# Nanobody swaps against a nitroreductase domain-containing protein

The target is a nitroreductase domain-containing protein, and the binder is a 123-residue nanobody. All structures and binding outcomes here come from computation rather than measurement.

Target sequence: MSIAEATSPRTADTSTPLMPTLAERWSPRAFDGDAVIDETKLTAALEAARWSPSANNSQPWRFIVARRGSAAFEAIAAQLVGFNQLWAGAASVLVAAVAETADAEGKEHPWATYDVGQAVAHLIVQAHYDGLHTHQMGGFDAAGLSAAFDLEKRFLPVSVTAIGTLGDAGTLPEALRERELAPRTRNTLDSLLLANG

Starting nanobody: QVQLQESGGGLVQAGSSLRLACAATGSTSSIREIGWYRQAPGKQRGMVAIILSDGTIFYADSVKGRFTISRDNAKNTVYLQMNSLKPEDTATYYCHALLPERVNGYPVSASYWGQGTQVTVSS

Folding the sequences together gives this model.
């Protein structure tokens, strides 16, 4: 019995049907630490990010893609903080998403982090469509990550996304296991609408 | 913005105990997570013990049962009680706090580190 079957009932509870990928995507912390990334699926996820919209087509996203076992993976993992250090090492891949806040000539990209957030969202949707799972994290030392990869000051690390195959929640510490298995909830749609004209 | 000041490190023999303290000042009510990391020479900095704002505590497997993290909210101080110390526990111990901030207008989770306190455990 695989963990994938145990997480199948995590379909979003919605008032109207969604496309299956959007209804089913969630952010697990338990990954199969032995699973090797399917390179075709990883490429598809990155292509989904690449084709995201951006302000003036500025494409202000940059990615550091690190496979478990590589020096880059260890460098990103070392910058994770808090409880992210307890689980993220089991992912097949860590992707650091970096915003180009200004181009090489110094022209500012004021929408850069917004655009990067969209690109990562597209990456996540495509990864799940292909049977992968992802978890996007803000719990990392951004200054440390910039130093580890010698990033120019115009680059701002935005997030780290774990990508891999769903694993057994039993491998997580108890407090994280409870969170892994907890029902998914959302505020009501009405509460999110500041106007509905 | 927070400032973190560690104290309590030292040189001790294996089997001994030490108690580290981390005093936090500044925007301490915004802290979402606070705890201890350690770095031995040639190794990367790794989590030892943390407390989340909801009181949930996590330990690294290597210290479970020997180390205890606690918090005194009145003093804004986090303690690490280290019992049954081993030579493998030798490291610089850092206090770390995570809290929301803005960098150039962009919201981020900001990391703050103390200066570190050395713990050396001789056999």
């Amino acid at each position: 019995m695989s963990i994938a079957e145990a997480t199948s009932p995590r379909t979003a509870d919605t008032s109207t049907p969604l496309m299956p990928t959007l209804a089913e995507r969630w952010s697990p912390r338990a990954f199969d630490g032995d699973a090797v990334i399917d390179e075709t699926k990883l490429t598809a996820a990155l292509e989904a990010a690449r084709w995201s919209p951006s302000a003036n087509n500025s494409q202000p996203w940059r990615f550091i893609v690190a496979r478990r076992g590589s020096a880059a993976f260890e460098a990103i993992a070392a910058q994770l903080v808090g409880f992210n250090q307890l689980w993220a090492g089991a992912a097949s891949v860590l992707v650091a998403a970096v915003a180009e806040t200004a181009d090489a000539e110094g022209k500012e990209h004021p929408w850069a982090t917004y655009d990067v957030g969209q690109a990562v969202a597209h990456l996540i949707v495509q990864a799940h469509y292909d049977g992968l799972h992802t978890h996007q994290m803000g719990g990392f030392d951004a200054a440390g990550l910039s130093a580890a990869f010698d990033l120019e000051k115009r680059f701002l690390p935005v997030s780290v996304t774990a990508i891999g195959t769903l694993g057994d929640a039993g491998t997580l510490p108890e407090a994280l296991r409870e969170r892994e298995l907890a029902p998914r909830t959302r505020n009501t749609l009405d509460s999110l609408l500041l106007a509905n004209g | 913005q927070v400032q973190l000041q560690e104290s309590g490190g030292g040189l001790v023999q294996a089997g001994s105990s030490l108690r580290l303290a981390c005093a936090a000042t500044g925007s301490t009510s915004s802290i979402r997570e606070i705890g201890w990391y350690r770095q031995a020479p040639g190794k990367q900095r790794g989590m030892v013990a943390i407390i989340l704002s909801d009181g949930t505590i996590f330990y690294a497997d290597s210290v479970k049962g020997r180390f205890t993290i606690s918090r005194d909210n009145a003093k804004n101080t986090v303690y690490l009680q280290m019992n049954s110390l081993k030579p493998e526990d030798t490291a610089t111990y850092y206090c770390h706090a995570l809290l929301p901030e803005r960098v150039n207008g962009y919201p981020v989770s900001a990391s703050y580190w103390g200066q570190g306190t050395q713990v050396t455990v001789s056999s």

Numbering runs sequentially along each chain, without an antibody scheme. The site spans loops, helices and a strand. Initially, the nanobody's framework and CDR2 meet the target around V81–L86, while CDR3 reaches target V81, T101, T113, D141 and L156. Every swap is in the nanobody, and each trial modifies the current lead, beginning with the starting design.

## Trial 1

Y106W, S109G and S111T together are expected to hurt binding. In the current lead's CDR3, Y106 rests against target T101, T113 and L156, S109 grazes target G138 and F140, and S111 lies against target D141. The variant cannot be placed reliably, so its contacts are unknown. Tryptophan's bulk or glycine's flexibility may disturb the loop. The starting design stays.

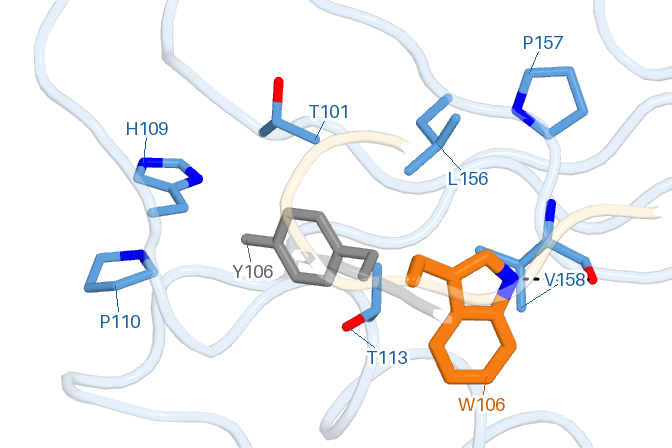
Y106W near target T101, T113 and L156, with the old side chain gray, the new one orange and target residues blue. Only one of the repeated predictions is pictured each time, with dashes for its possible hydrogen bonds; the text goes by what most predictions agree on, which may be fewer bonds.

## Trial 2

Combining T56I, S109R and S111D gives a predicted loss. CDR2 residue T56 originally only brushes target R179, and no dependable binding geometry emerges after the swaps. An aspartate at 111 could repel target D141, while arginine needs far more room than serine at 109. None of the swaps is kept.

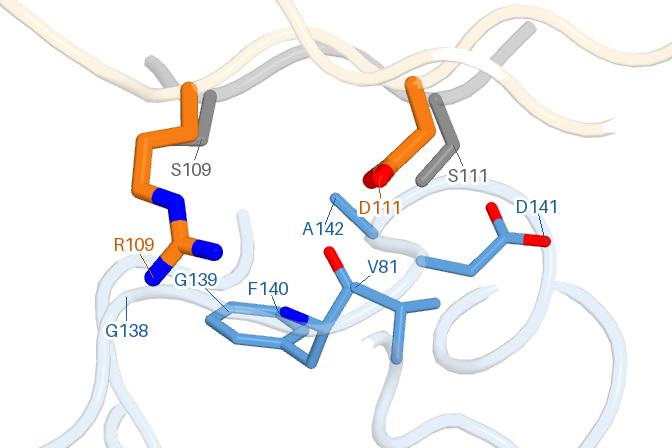
S111D and S109R near target G138, F140 and D141.

## Trial 3

With L52F, L98F and V108Y, the modelled interaction gets stronger. CDR2 residue F52 keeps leucine's contact with target F83. In CDR3, F98 retains target V81 and adds G139. V108 had no persistent partner, whereas Y108 lies against target A142 and L156 and hydrogen-bonds to the target's A143 backbone.

The larger rings plausibly cover more nonpolar surface, outweighing lost contacts from nanobody E33, Y37 and I50 to target V81–F83. No single swap can be credited, and all three enter the current lead.

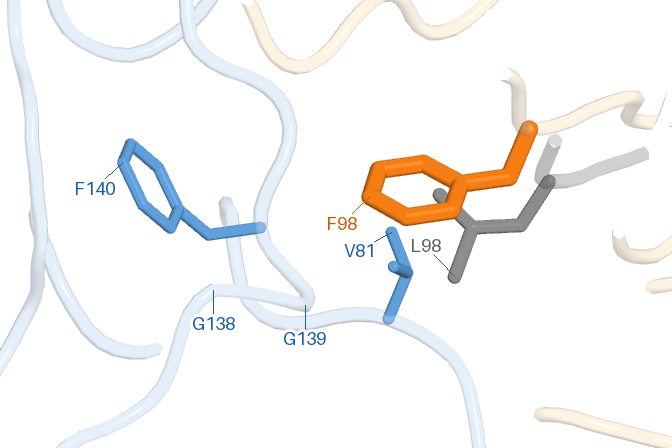
L98F near target V81, G139 and F140.

## Trial 4

A large predicted loss follows I50K, Y106L and S109E. In the current lead, Y106 contacts target T101, P110, T113 and L156 and hydrogen-bonds to the target's H109 backbone, a bond leucine's side chain cannot make. The other swaps put charges where CDR2 skims target G82 and CDR3 skims target G138, F140 and A142. The variant's placement is too uncertain to distinguish these possible costs, and it is dropped.

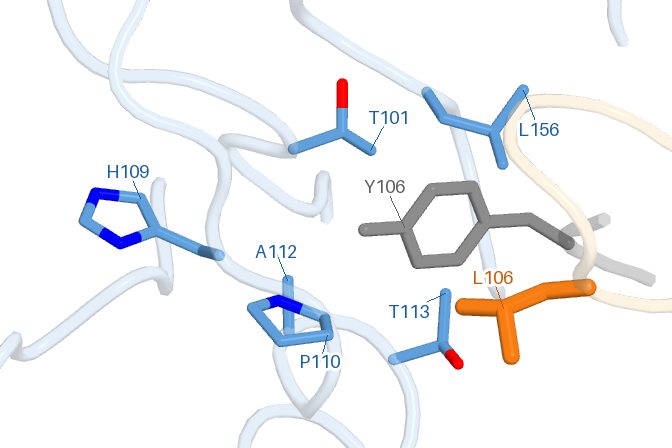
Y106L, laid onto the earlier design's pose, near target T101, H109, T113 and L156.

## Trial 5

The modelled interaction gets weaker with F98N, Y106T and S111Y. N98 loses phenylalanine's hold on target V81 and G139, and T106 retains only target T113. Nanobody Y108 also loses its hydrogen bond. Y111 spreads from target D141 onto V81, G139 and F140, but this apparently cannot offset replacing two rings with small polar groups. The current lead stands.

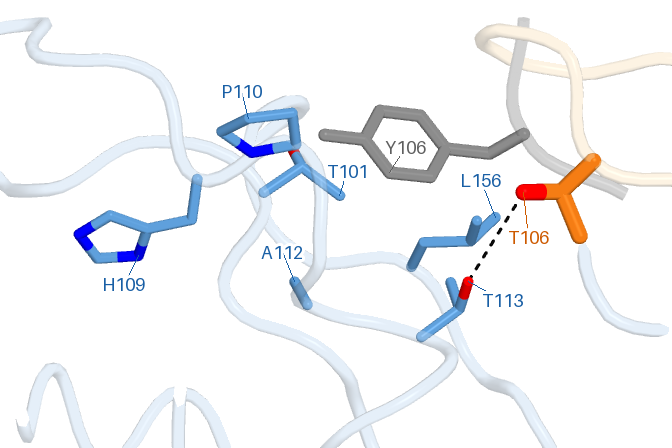
Y106T near target T101, P110, T113 and L156.

## Trial 6

F58V, F98Y and Y106W are expected to hurt binding substantially, and are discarded. CDR2 residue F58 normally contacts target F83, L86 and A175, a hydrophobic patch that valine may be too short to cover. Y98 adds a hydroxyl to the ring that lay beside target V81, and W106 again enlarges a well-engaged side chain. Without a trustworthy model of the complex, the cause remains open.

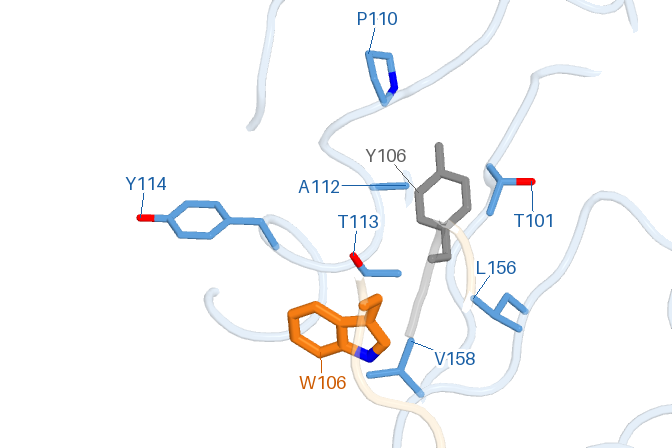
Y106W near target P110, T113, Y114 and L156.

## Trial 7

Introducing F58T, Y106D and Y108S produces a predicted loss. T58 keeps target F83 but gives up L86 and A175. D106 hydrogen-bonds to target T113 and still meets L156, but loses T101, H109 and P110. S108 makes no lasting contact. The new hydrogen bond seems insufficient to replace the surface the rings covered, and the current lead is unchanged.

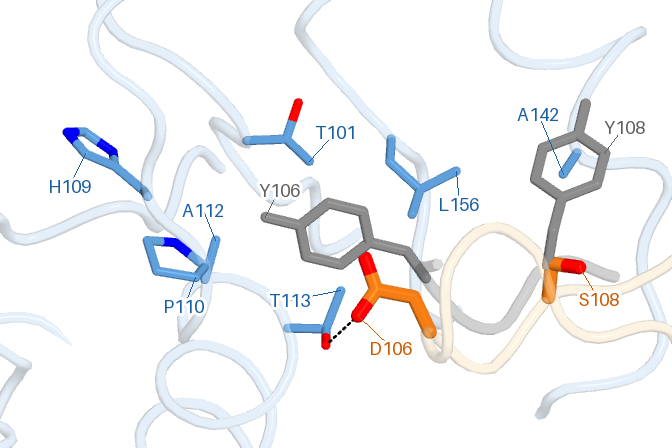
Y106D and Y108S near target T113, A142 and L156.

## Trial 8

With E33G, I50E and F58T, the modelled interaction gets much weaker. CDR1 residue E33 and CDR2 residue I50 make only glancing contact with target G82 in the current lead, and the variant has no well-defined position on the target. A charge at 50 may be hard to bury, while threonine at 58 offers little to the hydrophobic patch. These swaps are set aside.

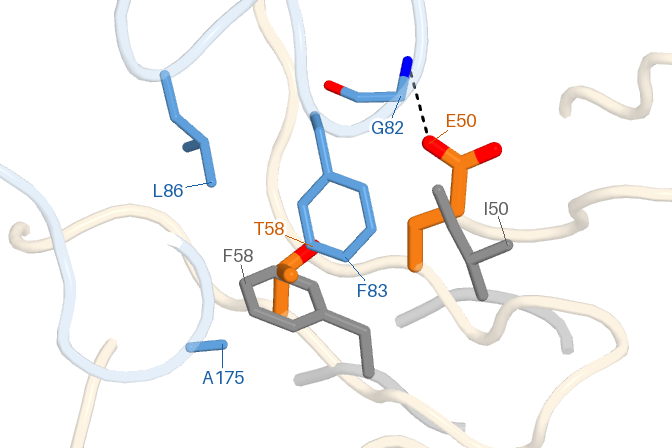
F58T and I50E near target G82, F83, L86 and A175.

## Trial 9

T56R, V103R and Y106H together are expected to help binding. H106 preserves tyrosine's contacts with target T101, P110, T113 and L156, trading the hydrogen bond to the target's H109 backbone for one to T113. Nearby, nanobody P107 gains target T113, while nanobody S109 settles against target F140 and forms a backbone-to-backbone hydrogen bond with target A142. The compact polar ring may let CDR3 seat more closely, although its effect is not isolated.

Both arginines replace residues with no persistent contact. R103, in CDR3, just reaches target L156, and R56 sits near target R179, a like-charge pairing that does not explain the gain. All three are carried forward.

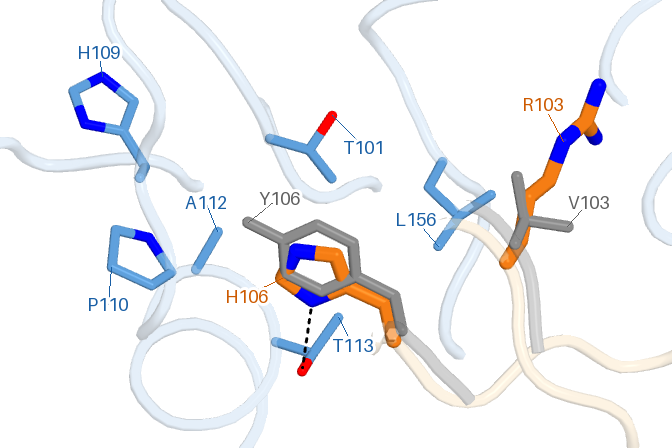
Y106H and V103R near target T101, P110, T113 and L156.

## Trial 10

F58L, Y108T and S111A leave predicted binding about level. L58 holds target F83 and L86 but loses A175. T108 keeps target L156 but loses A142 and the A143 hydrogen bond, and A111 meets target D141 as serine did. Nanobody N104 gains hydrogen bonds to target T101 and the K153 backbone, perhaps compensating for these losses and others at nanobody M47, P107 and S109. The current lead is retained.

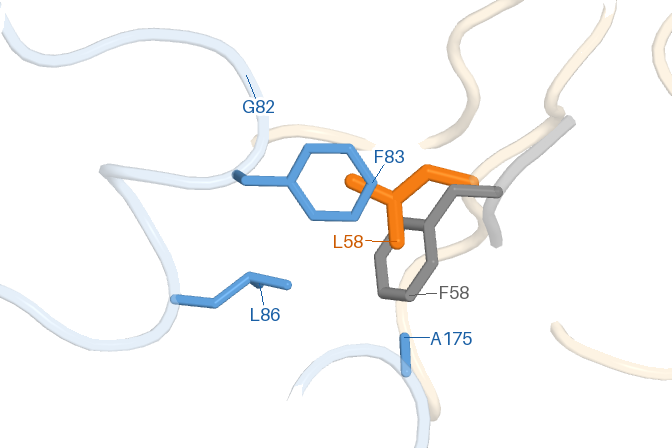
F58L near target F83, L86 and A175.

## Trial 11

Predicted binding is essentially unchanged by F58L, F98I and S111N. L58 again covers target F83 and L86. I98 loses target G139 and only grazes V81, while N111 keeps target D141 and adds a hydrogen bond to the target's F140 backbone. Nanobody N104 makes the same bonds as in trial 10, and Y108 loses its own. The gains and losses appear to balance, and the swaps are not adopted.

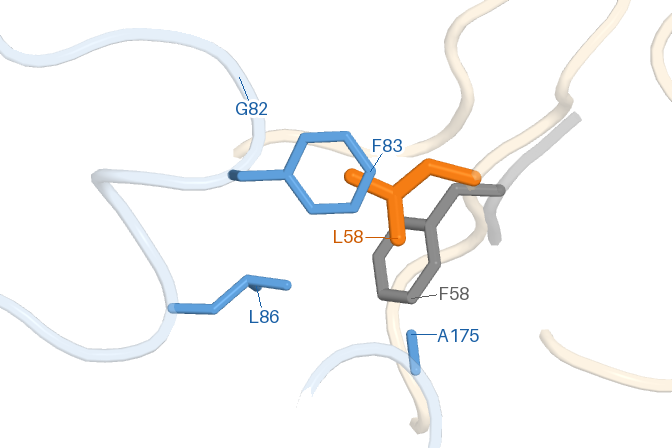
F58L near target G82, F83 and L86.

## Trial 12

Restoring starting residues through F52L, H106Y and Y108V brings a large predicted loss. L52 lets go of target F83, and V108 keeps only target L156. Y106 covers the same residues as histidine, but its hydrogen bond returns from target T113 to the H109 backbone. Nanobody F58, P107 and S109 also lose contacts. This supports the joint value of F52, H106 and Y108, which remain in the current lead.

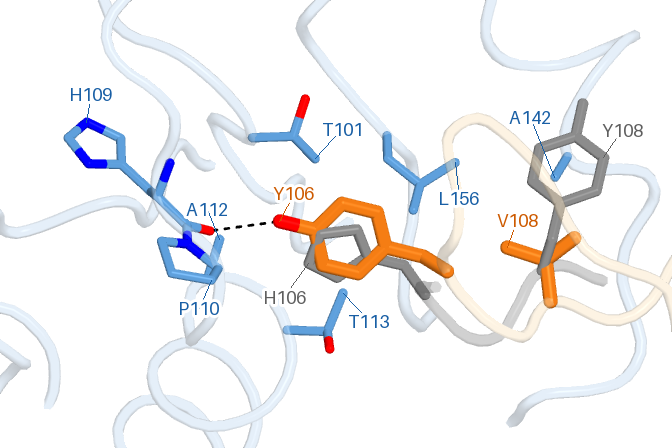
H106Y and Y108V near target H109, T113, A142 and L156.

## Trial 13

F58Y, H96R and Y108R make the modelled interaction far weaker. Y58 adds a hydroxyl to a ring that faced the hydrophobic patch. The arginines replace CDR3 rings that lay against nonpolar target residues, V81 for H96 and A142 and L156 for Y108. Burying these polar groups could be costly, but no credible complex is available to show it. The variant is dropped.

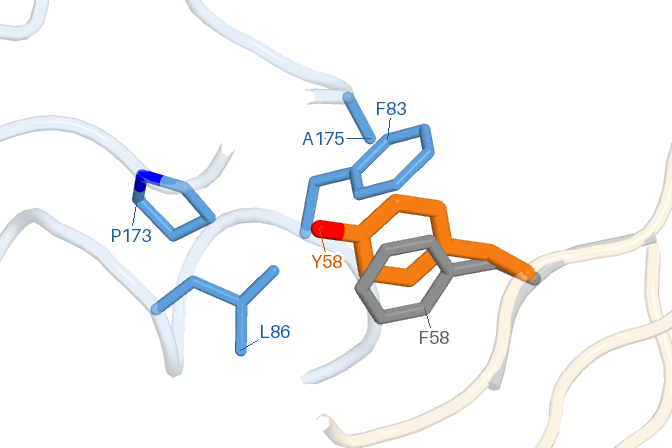
F58Y, laid onto the earlier design's pose, near target F83, L86 and A175.

## Trial 14

S109M alone yields a predicted gain. Serine lay against target F140 and hydrogen-bonded to the backbones of target G138 and A142, whereas methionine only skims these residues. Elsewhere, nanobody N104 engages target T101 and K153, while nanobody M47 and P107 lose contacts. The loop may settle more favorably, but the same N104 bonds brought no net gain in trials 10 and 11, so the contacts do not fully explain the result. M109 joins the current lead.

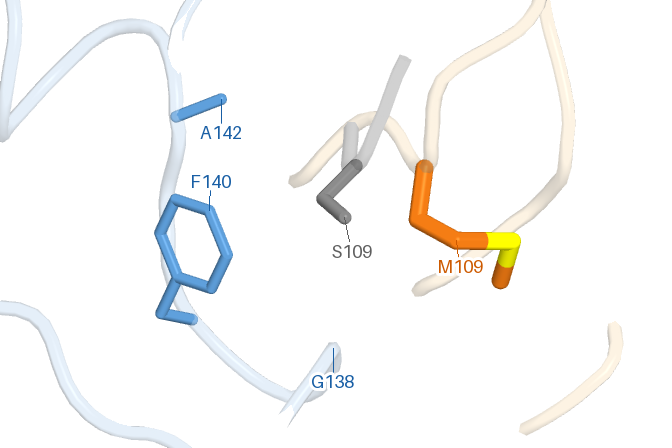
S109M near target G138, F140 and A142.

## Trial 15

R103L makes little difference to predicted binding. Arginine now rests against target L156, and leucine does likewise, suggesting that the contact needs only a hydrocarbon segment and no charge. Nanobody N104 and H106 lose some contacts without an evident penalty. R103 stays.

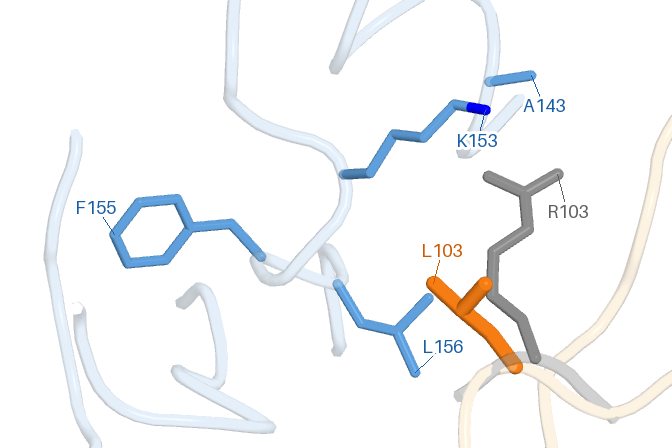
R103L near target K153, F155 and L156.

## The final design and what the target favors

The best design is the current lead from trial 14, carrying L52F, T56R, L98F, V103R, Y106H, V108Y and S109M. Its interface is modelled with confidence, and its predicted binding is far stronger than that of the starting design.

Final nanobody: QVQLQESGGGLVQAGSSLRLACAATGSTSSIREIGWYRQAPGKQRGMVAIIFSDGRIFYADSVKGRFTISRDNAKNTVYLQMNSLKPEDTATYYCHAFLPERRNGHPYMASYWGQGTQVTVSS

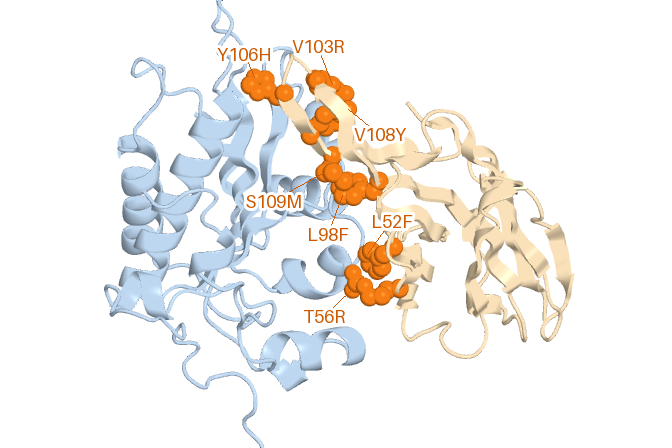
The whole final complex, with the target pale blue, the nanobody pale orange and side chains that differ from the start as orange spheres.

The predictions favor hydrophobic cover on target V81, F83 and L86, supplied by nanobody F52, F58, H96 and F98. Leucine at 58 and isoleucine at 98 appear tolerable in combination with other swaps. In the framework, Y37, R45 and M47 hydrogen-bond around target G82 and Q85, and W113 to target D141.

Along CDR3, the predictions favor a compact polar ring, histidine, at 106, where it spans target T101, P110, T113 and L156 and bonds to T113. N104 adds hydrogen bonds to target T101 and K153. Tyrosine at 108 covers target A142 and L156, although threonine appears tolerable. Methionine is preferred to serine at 109, position 103 accepts arginine or leucine, and 111 accommodates small uncharged residues.

The predictions disfavor variants with charges at nanobody positions 50, 96, 108, 109 or 111, tryptophan at 106, or several contacting rings replaced by small polar groups. Those swaps all came in combinations, so their individual costs remain uncertain.